# Fitting a nanobody to a surface of charges and nonpolar patches

Charged side chains are comfortable in water, and covering them is costly unless they find new polar partners. Nonpolar side chains generally benefit from being covered. The site considered here, on bacterial pyridoxine/pyridoxamine 5'-phosphate oxidase, presents both: acids and bases lie close to alanines, methionine and aromatic rings, and a binder has to accommodate them together.

The target sequence: MSDRTPADRLAAERTDYGTGSLADEAANDPLALFDAWMAEAFERRESHGDLAEPTAVVLSTIAVGTNGGAADGADGGGDRAIRPRSRTVLLKGRDERGFVLYTNLDSDKGREVDANPSASLLLPWYPLQRQVRIEGLVEPVDPAKADAYFASRPRGSQISAWASRQSRPVDSRAALEAQYTAAQERFEGADVPRPPFWGGLRLVPDRIEFWQGRQNRLHDRIVVTRVGVDEQHDAAWEQHRLQP

The starting binder, a 125-residue nanobody: QVQLVESGGGLVQTGGSLRLSCAASGRTDSIYATGWFRQAPGKEREFVSSILWSSSYTFYANSVKGRFTISRDNAKNTVYLQMNSLKAEDTAVYYCAAYDAGFGFFFEVNAYDYWGQGTQVTVSS

Modelled complex:
Amino acid sequence: MSDRTPADRLAAERTDYGTGSLADEAANDPLALFDAWMAEAFERRESHGDLAEPTAVVLSTIAVGTNGGAADGADGGGDRAIRPRSRTVLLKGRDERGFVLYTNLDSDKGREVDANPSASLLLPWYPLQRQVRIEGLVEPVDPAKADAYFASRPRGSQISAWASRQSRPVDSRAALEAQYTAAQERFEGADVPRPPFWGGLRLVPDRIEFWQGRQNRLHDRIVVTRVGVDEQHDAAWEQHRLQP
Amino acid sequence: QVQLVESGGGLVQTGGSLRLSCAASGRTDSIYATGWFRQAPGKEREFVSSILWSSSYTFYANSVKGRFTISRDNAKNTVYLQMNSLKAEDTAVYYCAAYDAGFGFFFEVNAYDYWGQGTQVTVSS
Repeated sequence: MSDRTPADRLAAERTDYGTGSLADEAANDPLALFDAWMAEAFERRESHGDLAEPTAVVLSTIAVGTNGGAADGADGGGDRAIRPRSRTVLLKGRDERGFVLYTNLDSDKGREVDANPSASLLLPWYPLQRQVRIEGLVEPVDPAKADAYFASRPRGSQISAWASRQSRPVDSRAALEAQYTAAQERFEGADVPRPPFWGGLRLVPDRIEFWQGRQNRLHDRIVVTRVGVDEQHDAAWEQHRLQP
Repeated sequence: QVQLVESGGGLVQTGGSLRLSCAASGRTDSIYATGWFRQAPGKEREFVSSILWSSSYTFYANSVKGRFTISRDNAKNTVYLQMNSLKAEDTAVYYCAAYDAGFGFFFEVNAYDYWGQGTQVTVSS
């Protein structure tokens, strides 16, 4: 007998939040906590398969709409206001300074962060009832690191990086395939170098929020904000629990 | 320019204990994490445990939680893996590795640039 109202069915479709918690001091080392949560996301993929891409992250950037502004490579030139933009990207790791991804620097996201480096990352680990929100400023990754990462990619992906002008229109699928073939021929018999417009971006965090779903909507929210650097030039963080 | 030397492997009976050591030398100031990985006969190398050097946060594969304990002696640049309640399925070559946070994640085999030669652990009934 189905005697639930529509509202009851919607509430019953929510994920069970009963499996995790955050202690008040859980983010004393917020990058280490992030690494722990990423490891648990990979373990979840291995054990359940319902978290297919632990490294998927929503990158949010700022577009400033001016005549001929940073968004003018796409049909957004009529925008006269500051606007948020978001897309899913793959986080490729982190280093001692922050969170790293690799991309075409001439893409919309690349031009937007070049014009305004304020950005955020959101990791939606739904099967674990977790979210991580990271805010900060984007800076370029050292070219030597970008070269090493590019060289580690499959050759087809290296060729695609040269062949595609990401976010730019192309006449047809056939035209794009011809660009790929031309790039293959260009580098036949040689290693493929990293394109000058392809590189790494690092988000240097100044605020990180760890969110853990709990029963009865009393979710754990621990936020850290950067308040300076210590004597070792490591970030110094202030930690607070937020109300749900 | 990081060198890693494992020791402490051997033959042990089911239910027994061993302690593995991983001594690091060279540019140890660049190490972010030390990890233990293992490769059983006919299987791929798999994550066992890791410790972050700055925070002392520890991580364990589900198959070893509650039985294995990782620790670090900062003064000696040495990481230990205490293995208790050993089972036949723990039989493997155990490798230590160093992760310098250059790229990837500390639980990924491919993120580690520096590896020891491995030490054999054999658990018999």

Numbering is sequential along each chain and follows no antibody scheme. Each mutant was made from the best design so far, called the reference, and compared with it. All structures and binding effects here are model predictions, so experiments might show something different.

## Y32T and F59W

According to the prediction, Y32T with F59W made the binder worse at holding the target. In the reference, Y32 in CDR1, the first binding loop, hydrogen-bonded to target D35 and R94 and lay against that arginine. F59 in CDR2 rested on target A36.

The mutant could not be placed reliably. Threonine may have been too short to replace tyrosine, or tryptophan too bulky beside the helix, but the effects could not be separated. The starting design remained the reference.

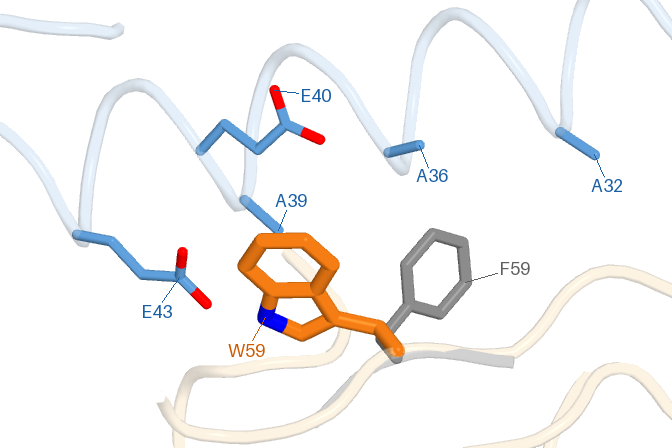
F59W is laid onto the earlier pose, with the old side chain gray, the new one orange and target residues, including A36, A39 and E40, blue. These views use one predicted model apiece and draw its polar contacts as dashes; the text goes by what most predictions agree on, which may be fewer bonds.

## F103Q and G104A

F103Q and G104A, both in CDR3, made predicted binding weaker. Binder F103 had leaned against target Y149, while G104 shared a backbone-to-backbone hydrogen bond with target K92.

The new geometry was uncertain. Glutamine gives up the aromatic ring, and alanine restricts a backbone that glycine leaves free, so either could have unsettled the loop. Neither mutation was kept.

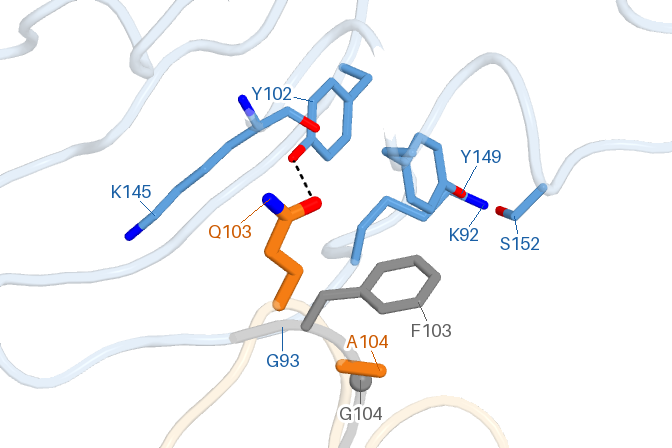
F103Q and G104A are shown with target residues including K92, G93 and Y149.

## G102A

For the binder in complex with the target, G102A was predicted to be roughly affinity-neutral. This CDR3 glycine had only grazed target K145. Alanine brushed both K145 and the target's Y102, while binder Y32 lost its packing against target R94.

The added methyl group apparently offered too little to matter, and the reference stayed unchanged.

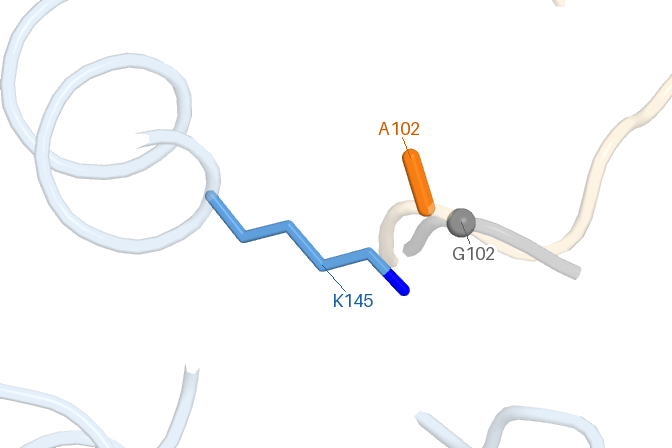
G102A is shown beside target K145.

## Y99E

The predicted verdict on Y99E was a setback. Y99 in CDR3 had made only glancing contact with target R94, and the mutant had no dependable placement.

A glutamate near an arginine might suggest a salt bridge, but that requires suitable distance and orientation. The faint original contact does not explain the loss, and the tyrosine was retained.

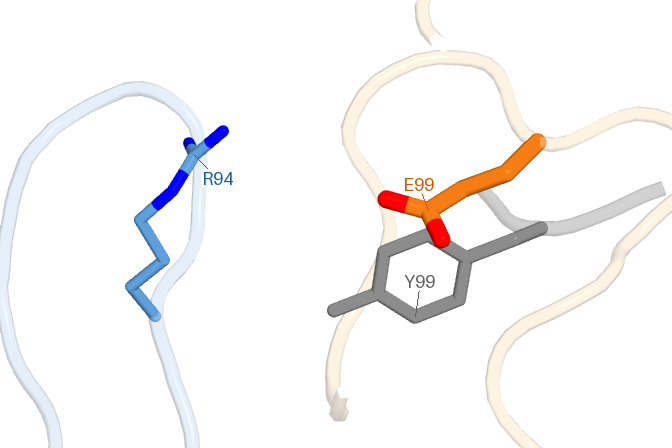
Y99E is shown beside target R94.

## S55Q and F105M

With S55Q and F105M applied, contact with the target was expected to weaken. S55 in CDR2 had touched target D29. F105 in CDR3 had nestled among target M38, T55, L91 and G93, a largely nonpolar patch where helix and strand meet.

Methionine is also nonpolar, but its flexible chain may fill that space less well than a rigid ring. Without a trustworthy model of the mutant complex, the longer glutamine remained a suspect too. Both mutations were dropped.

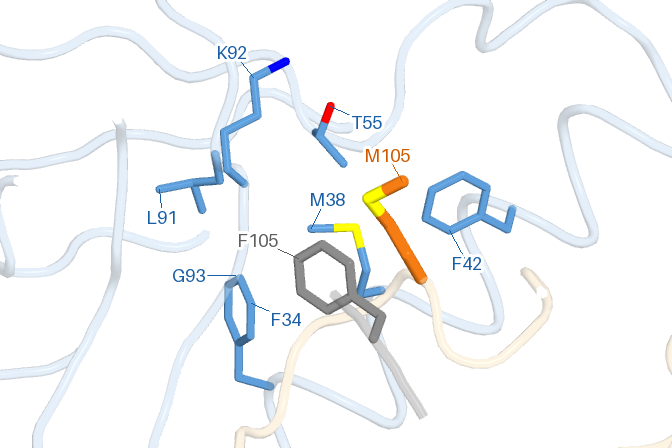
F105M is shown among target residues including M38, T55, L91 and G93.

## L52R and Y57D

L52R and Y57D left the binder's modelled hold looser than the reference's. Both CDR2 residues had contacted target A32, and Y57 had also rested on target L33 and hydrogen-bonded to the backbone of A26.

No clear binding arrangement emerged. Putting charges against nonpolar residues may have been costly, and the new aspartate may have been repelled by target D29. The pair was discarded.

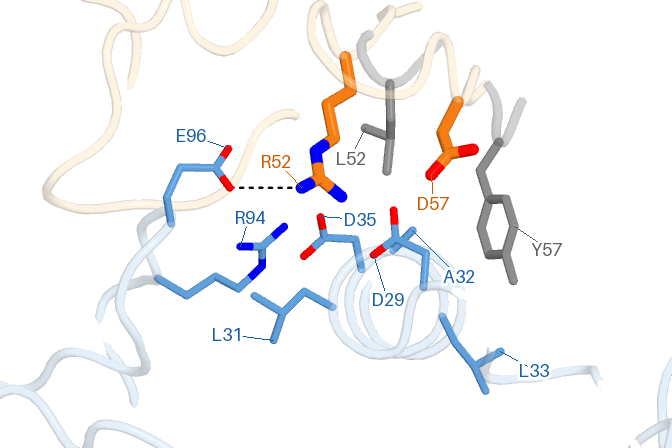
L52R and Y57D are shown with target residues including D29, A32, L33 and D35.

## S55H, Y57F, A101H and F103E

According to the prediction, combining S55H, Y57F, A101H and F103E made the binder worse at holding the target. In CDR2, S55 had met target D29, and Y57 had bonded to the target backbone at A26. In CDR3, A101 had sat against target D95 and F103 against target Y149.

The mutant's position was unresolved. Losing the tyrosine hydroxyl, accommodating larger histidines or trading a ring for a charge could each have contributed. None was carried forward.

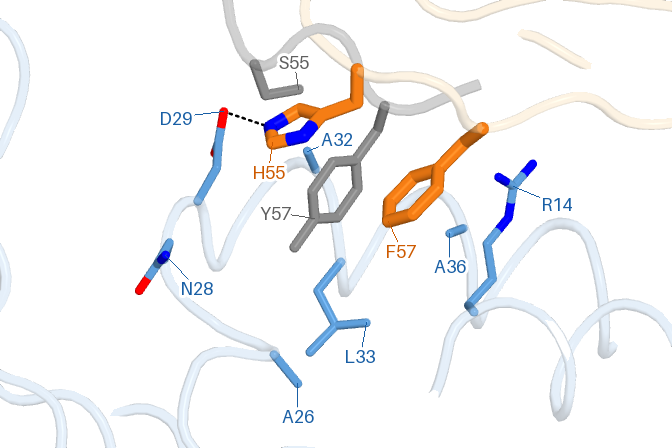
Y57F and S55H are shown with target residues including A26, D29, A32 and L33.

## F59L and F107L

F59L and F107L together made computed binding weaker. Binder F59 had covered target A36, while F107 in CDR3 lay across M38, A39 and F42 on the same target helix.

Leucine preserves nonpolar character but offers less surface than phenylalanine, which may have left the helix poorly covered. The complex was too uncertain to show which change mattered, and the reference stood.

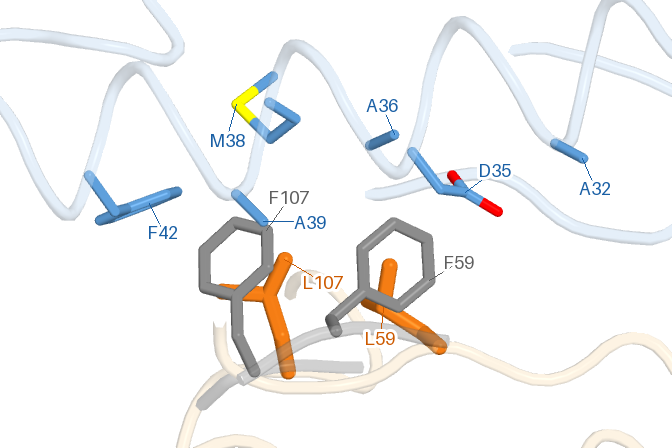
F59L and F107L are shown with target residues including A36, M38, A39 and F42.

## Y32E, L52Y, D100L and G102A

For the binder in complex with the target, Y32E, L52Y, D100L and G102A together were predicted to be affinity-enhancing. Binder E32 formed a salt bridge with target R94 in place of the tyrosine's hydrogen bonds to D35 and R94. Binder Y52 kept leucine's contact with target A32 and added packing and a hydrogen bond to D35.

The mutations may thus have complemented each other, giving the arginine an opposite charge and the aspartate a replacement donor. In CDR3, L100, like the aspartate before it, had no lasting target contact, and A102 only skimmed target K145. No single mutation could take the credit, and all four entered the new reference.

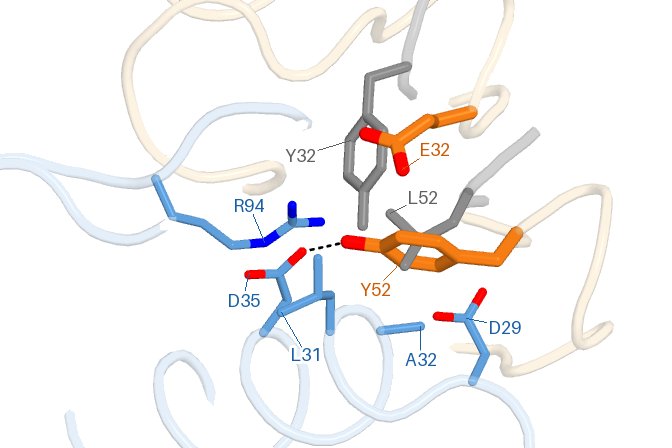
Y32E and L52Y are shown with target residues including A32, D35 and R94.

## F59L and F106P

The predicted verdict on F59L with F106P was an improvement. Binder F59 had come to rest on target A39, whereas L59 sat against D35 and A36. In CDR3, P106 preserved phenylalanine's contact with target D35. Elsewhere, binder Y52 gained packing against target R94.

Proline restricts the backbone and may have steadied the loop. F59L had earlier been part of a losing pair, so either its companion mutation or the changed background could account for the difference. This mutant became the reference.

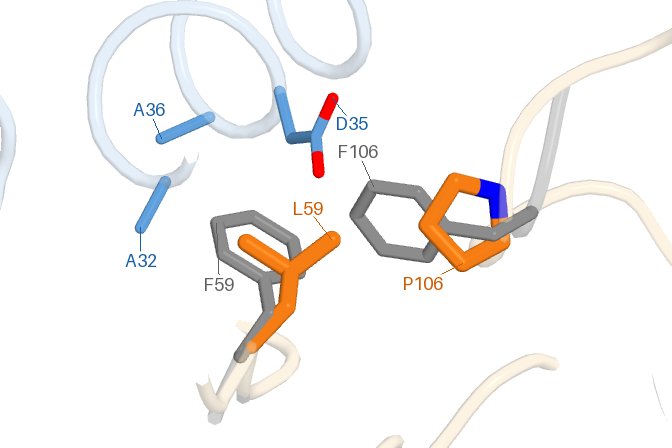
F59L and F106P are shown with target A32, D35 and A36, with the old binder laid onto the new pose.

## Y57G

With Y57G applied, contact with the target was expected to strengthen greatly. In the reference, this CDR2 tyrosine lay against target D29 and L31, while glycine scarcely reached D29. Meanwhile, a close approach between like charges, binder E32 and target E96, disappeared.

Less local contact does not itself explain a gain. Removing the ring, or freeing the backbone, may have let the binder settle differently. In the new model, its E32 formed a salt bridge with target K145, and its S54 and S55 hydrogen-bonded to target E96. Y57G was carried into the reference.

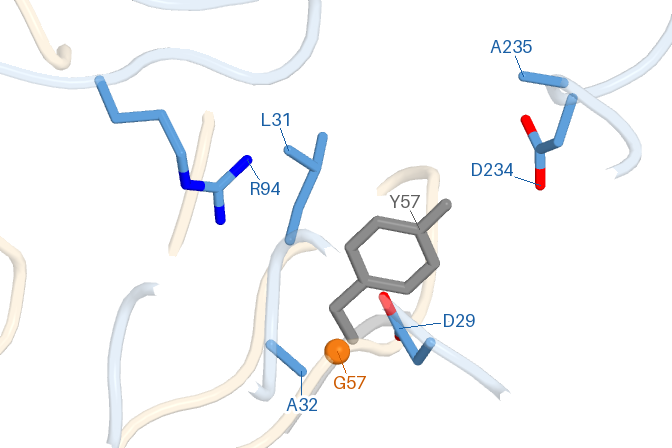
Y57G is shown with target residues including D29, L31 and A32.

## Y52L, L59F, Y99R and L100D

Y52L, L59F, Y99R and L100D left the predicted hold far looser than the reference's. Binder Y52 had hydrogen-bonded to target R94 and pressed against R94 and E96, but leucine hardly reached the arginine. Binder F59 contacted target A36 and A39 instead of D35 and A36. R99 preserved tyrosine's bond to the target R94 backbone, and D100 made a backbone hydrogen bond to target K145, which leucine had only grazed.

The binder also lost E32's salt bridge to target K145, S55's hydrogen bond to target E96 and E108's contact with target F42. Gains at binder S54, G104 and F105 evidently did not compensate. Losing Y52 is a plausible cause, though it was not tested alone, and the reference was retained.

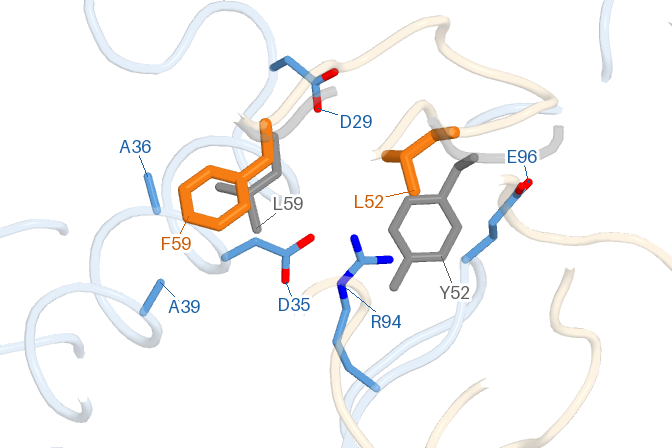
L59F and Y52L are shown with target residues including A36, A39, R94 and E96.

## L100F, A102G, F103P and F107L

According to the prediction, L100F, A102G, F103P and F107L made the binder much worse at holding the target. Of these CDR3 residues, L100 had only brushed target K145. A102 had rested on that lysine and made a backbone hydrogen bond to target Y102. F103 had covered target Y149 and S152, and F107 had spanned target M38, A39 and F42.

The mutant gave no reliable structure of the complex. Removing the contacting rings probably cost packing, while glycine and proline may have reshaped the loop. All four mutations were set aside.

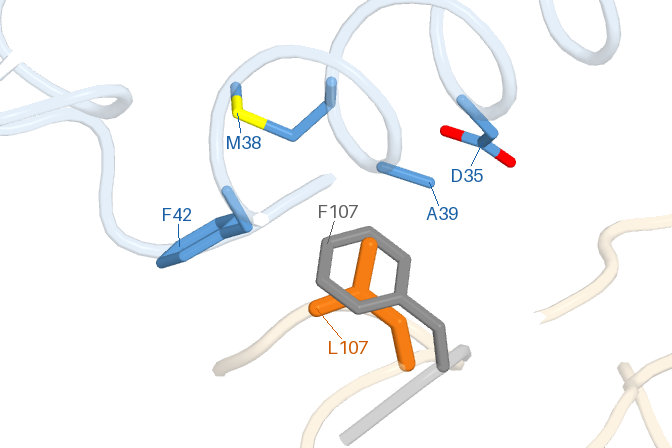
F107L is shown with target D35, M38, A39 and F42.

## Y52L, G57D, Y99R and P106F

Y52L, G57D, Y99R and P106F made predicted binding far weaker. Binder L52 still touched target E96 but lost the tyrosine's interactions with R94. D57 pressed a negative charge against target D29, where glycine had left room. Binder R99 kept the bond to the target R94 backbone, and F106 lay on that arginine, whereas proline had met target D35.

Binder E32 moved clear of the like charge on target D95 but lost its salt bridge to K145. Binder S54 exchanged its backbone hydrogen bond to target E96 for a side-chain one. Repulsion and lost polar partners may both have contributed, and the reference was kept.

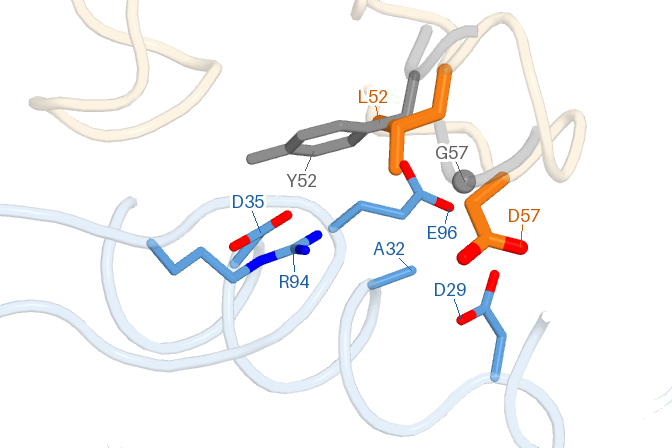
Y52L and G57D are shown with target residues including D29, R94 and E96.

## The resulting design

The best design was the one produced by Y57G, which also carried Y32E, L52Y, F59L, D100L, G102A and F106P. It had a confidently modelled interface and was predicted to bind far better than the start.

Its sequence: QVQLVESGGGLVQTGGSLRLSCAASGRTDSIEATGWFRQAPGKEREFVSSIYWSSSGTLYANSVKGRFTISRDNAKNTVYLQMNSLKAEDTAVYYCAAYLAAFGFPFEVNAYDYWGQGTQVTVSS

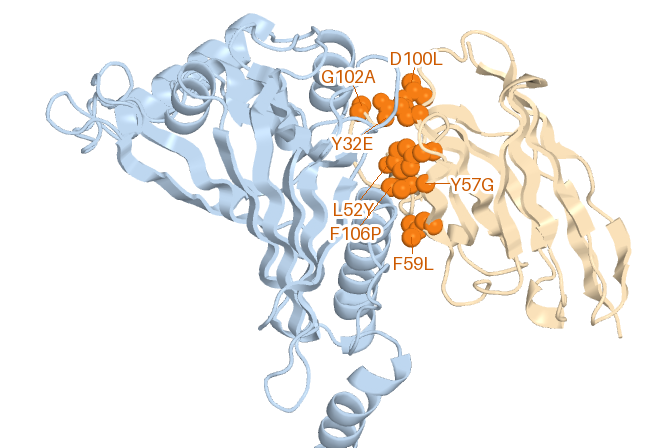
The whole final complex is shown with the target pale blue, the binder pale orange and side chains that differ from the start as orange spheres.

## What this target wants from a binder

The predictions favor aromatic CDR3 side chains over the nonpolar patches: F103 against target Y149, F105 against target M38 and L91, and F107 against target M38, A39 and F42. Every mutant that replaced one fared worse, although none isolated its effect. Around them, the favored loop has compact residues, with A102 and G104 making backbone hydrogen bonds and P106 meeting target D35.

At the charged surface, the predictions favor matched polar partners: an acid at binder position 32 for target K145, tyrosine at 52 for target R94, and serines at 54 and 55 for target E96. They also favor tyrosine at binder position 99, leucine at 59 in combination with P106, and glycine at 57, the clearest gain from a single mutation.

They argue against glutamate at binder position 99 and, less directly, against aspartate at 57 near target D29 or a return to leucine at 52. They also caution against keeping a large side chain merely because it touches the target.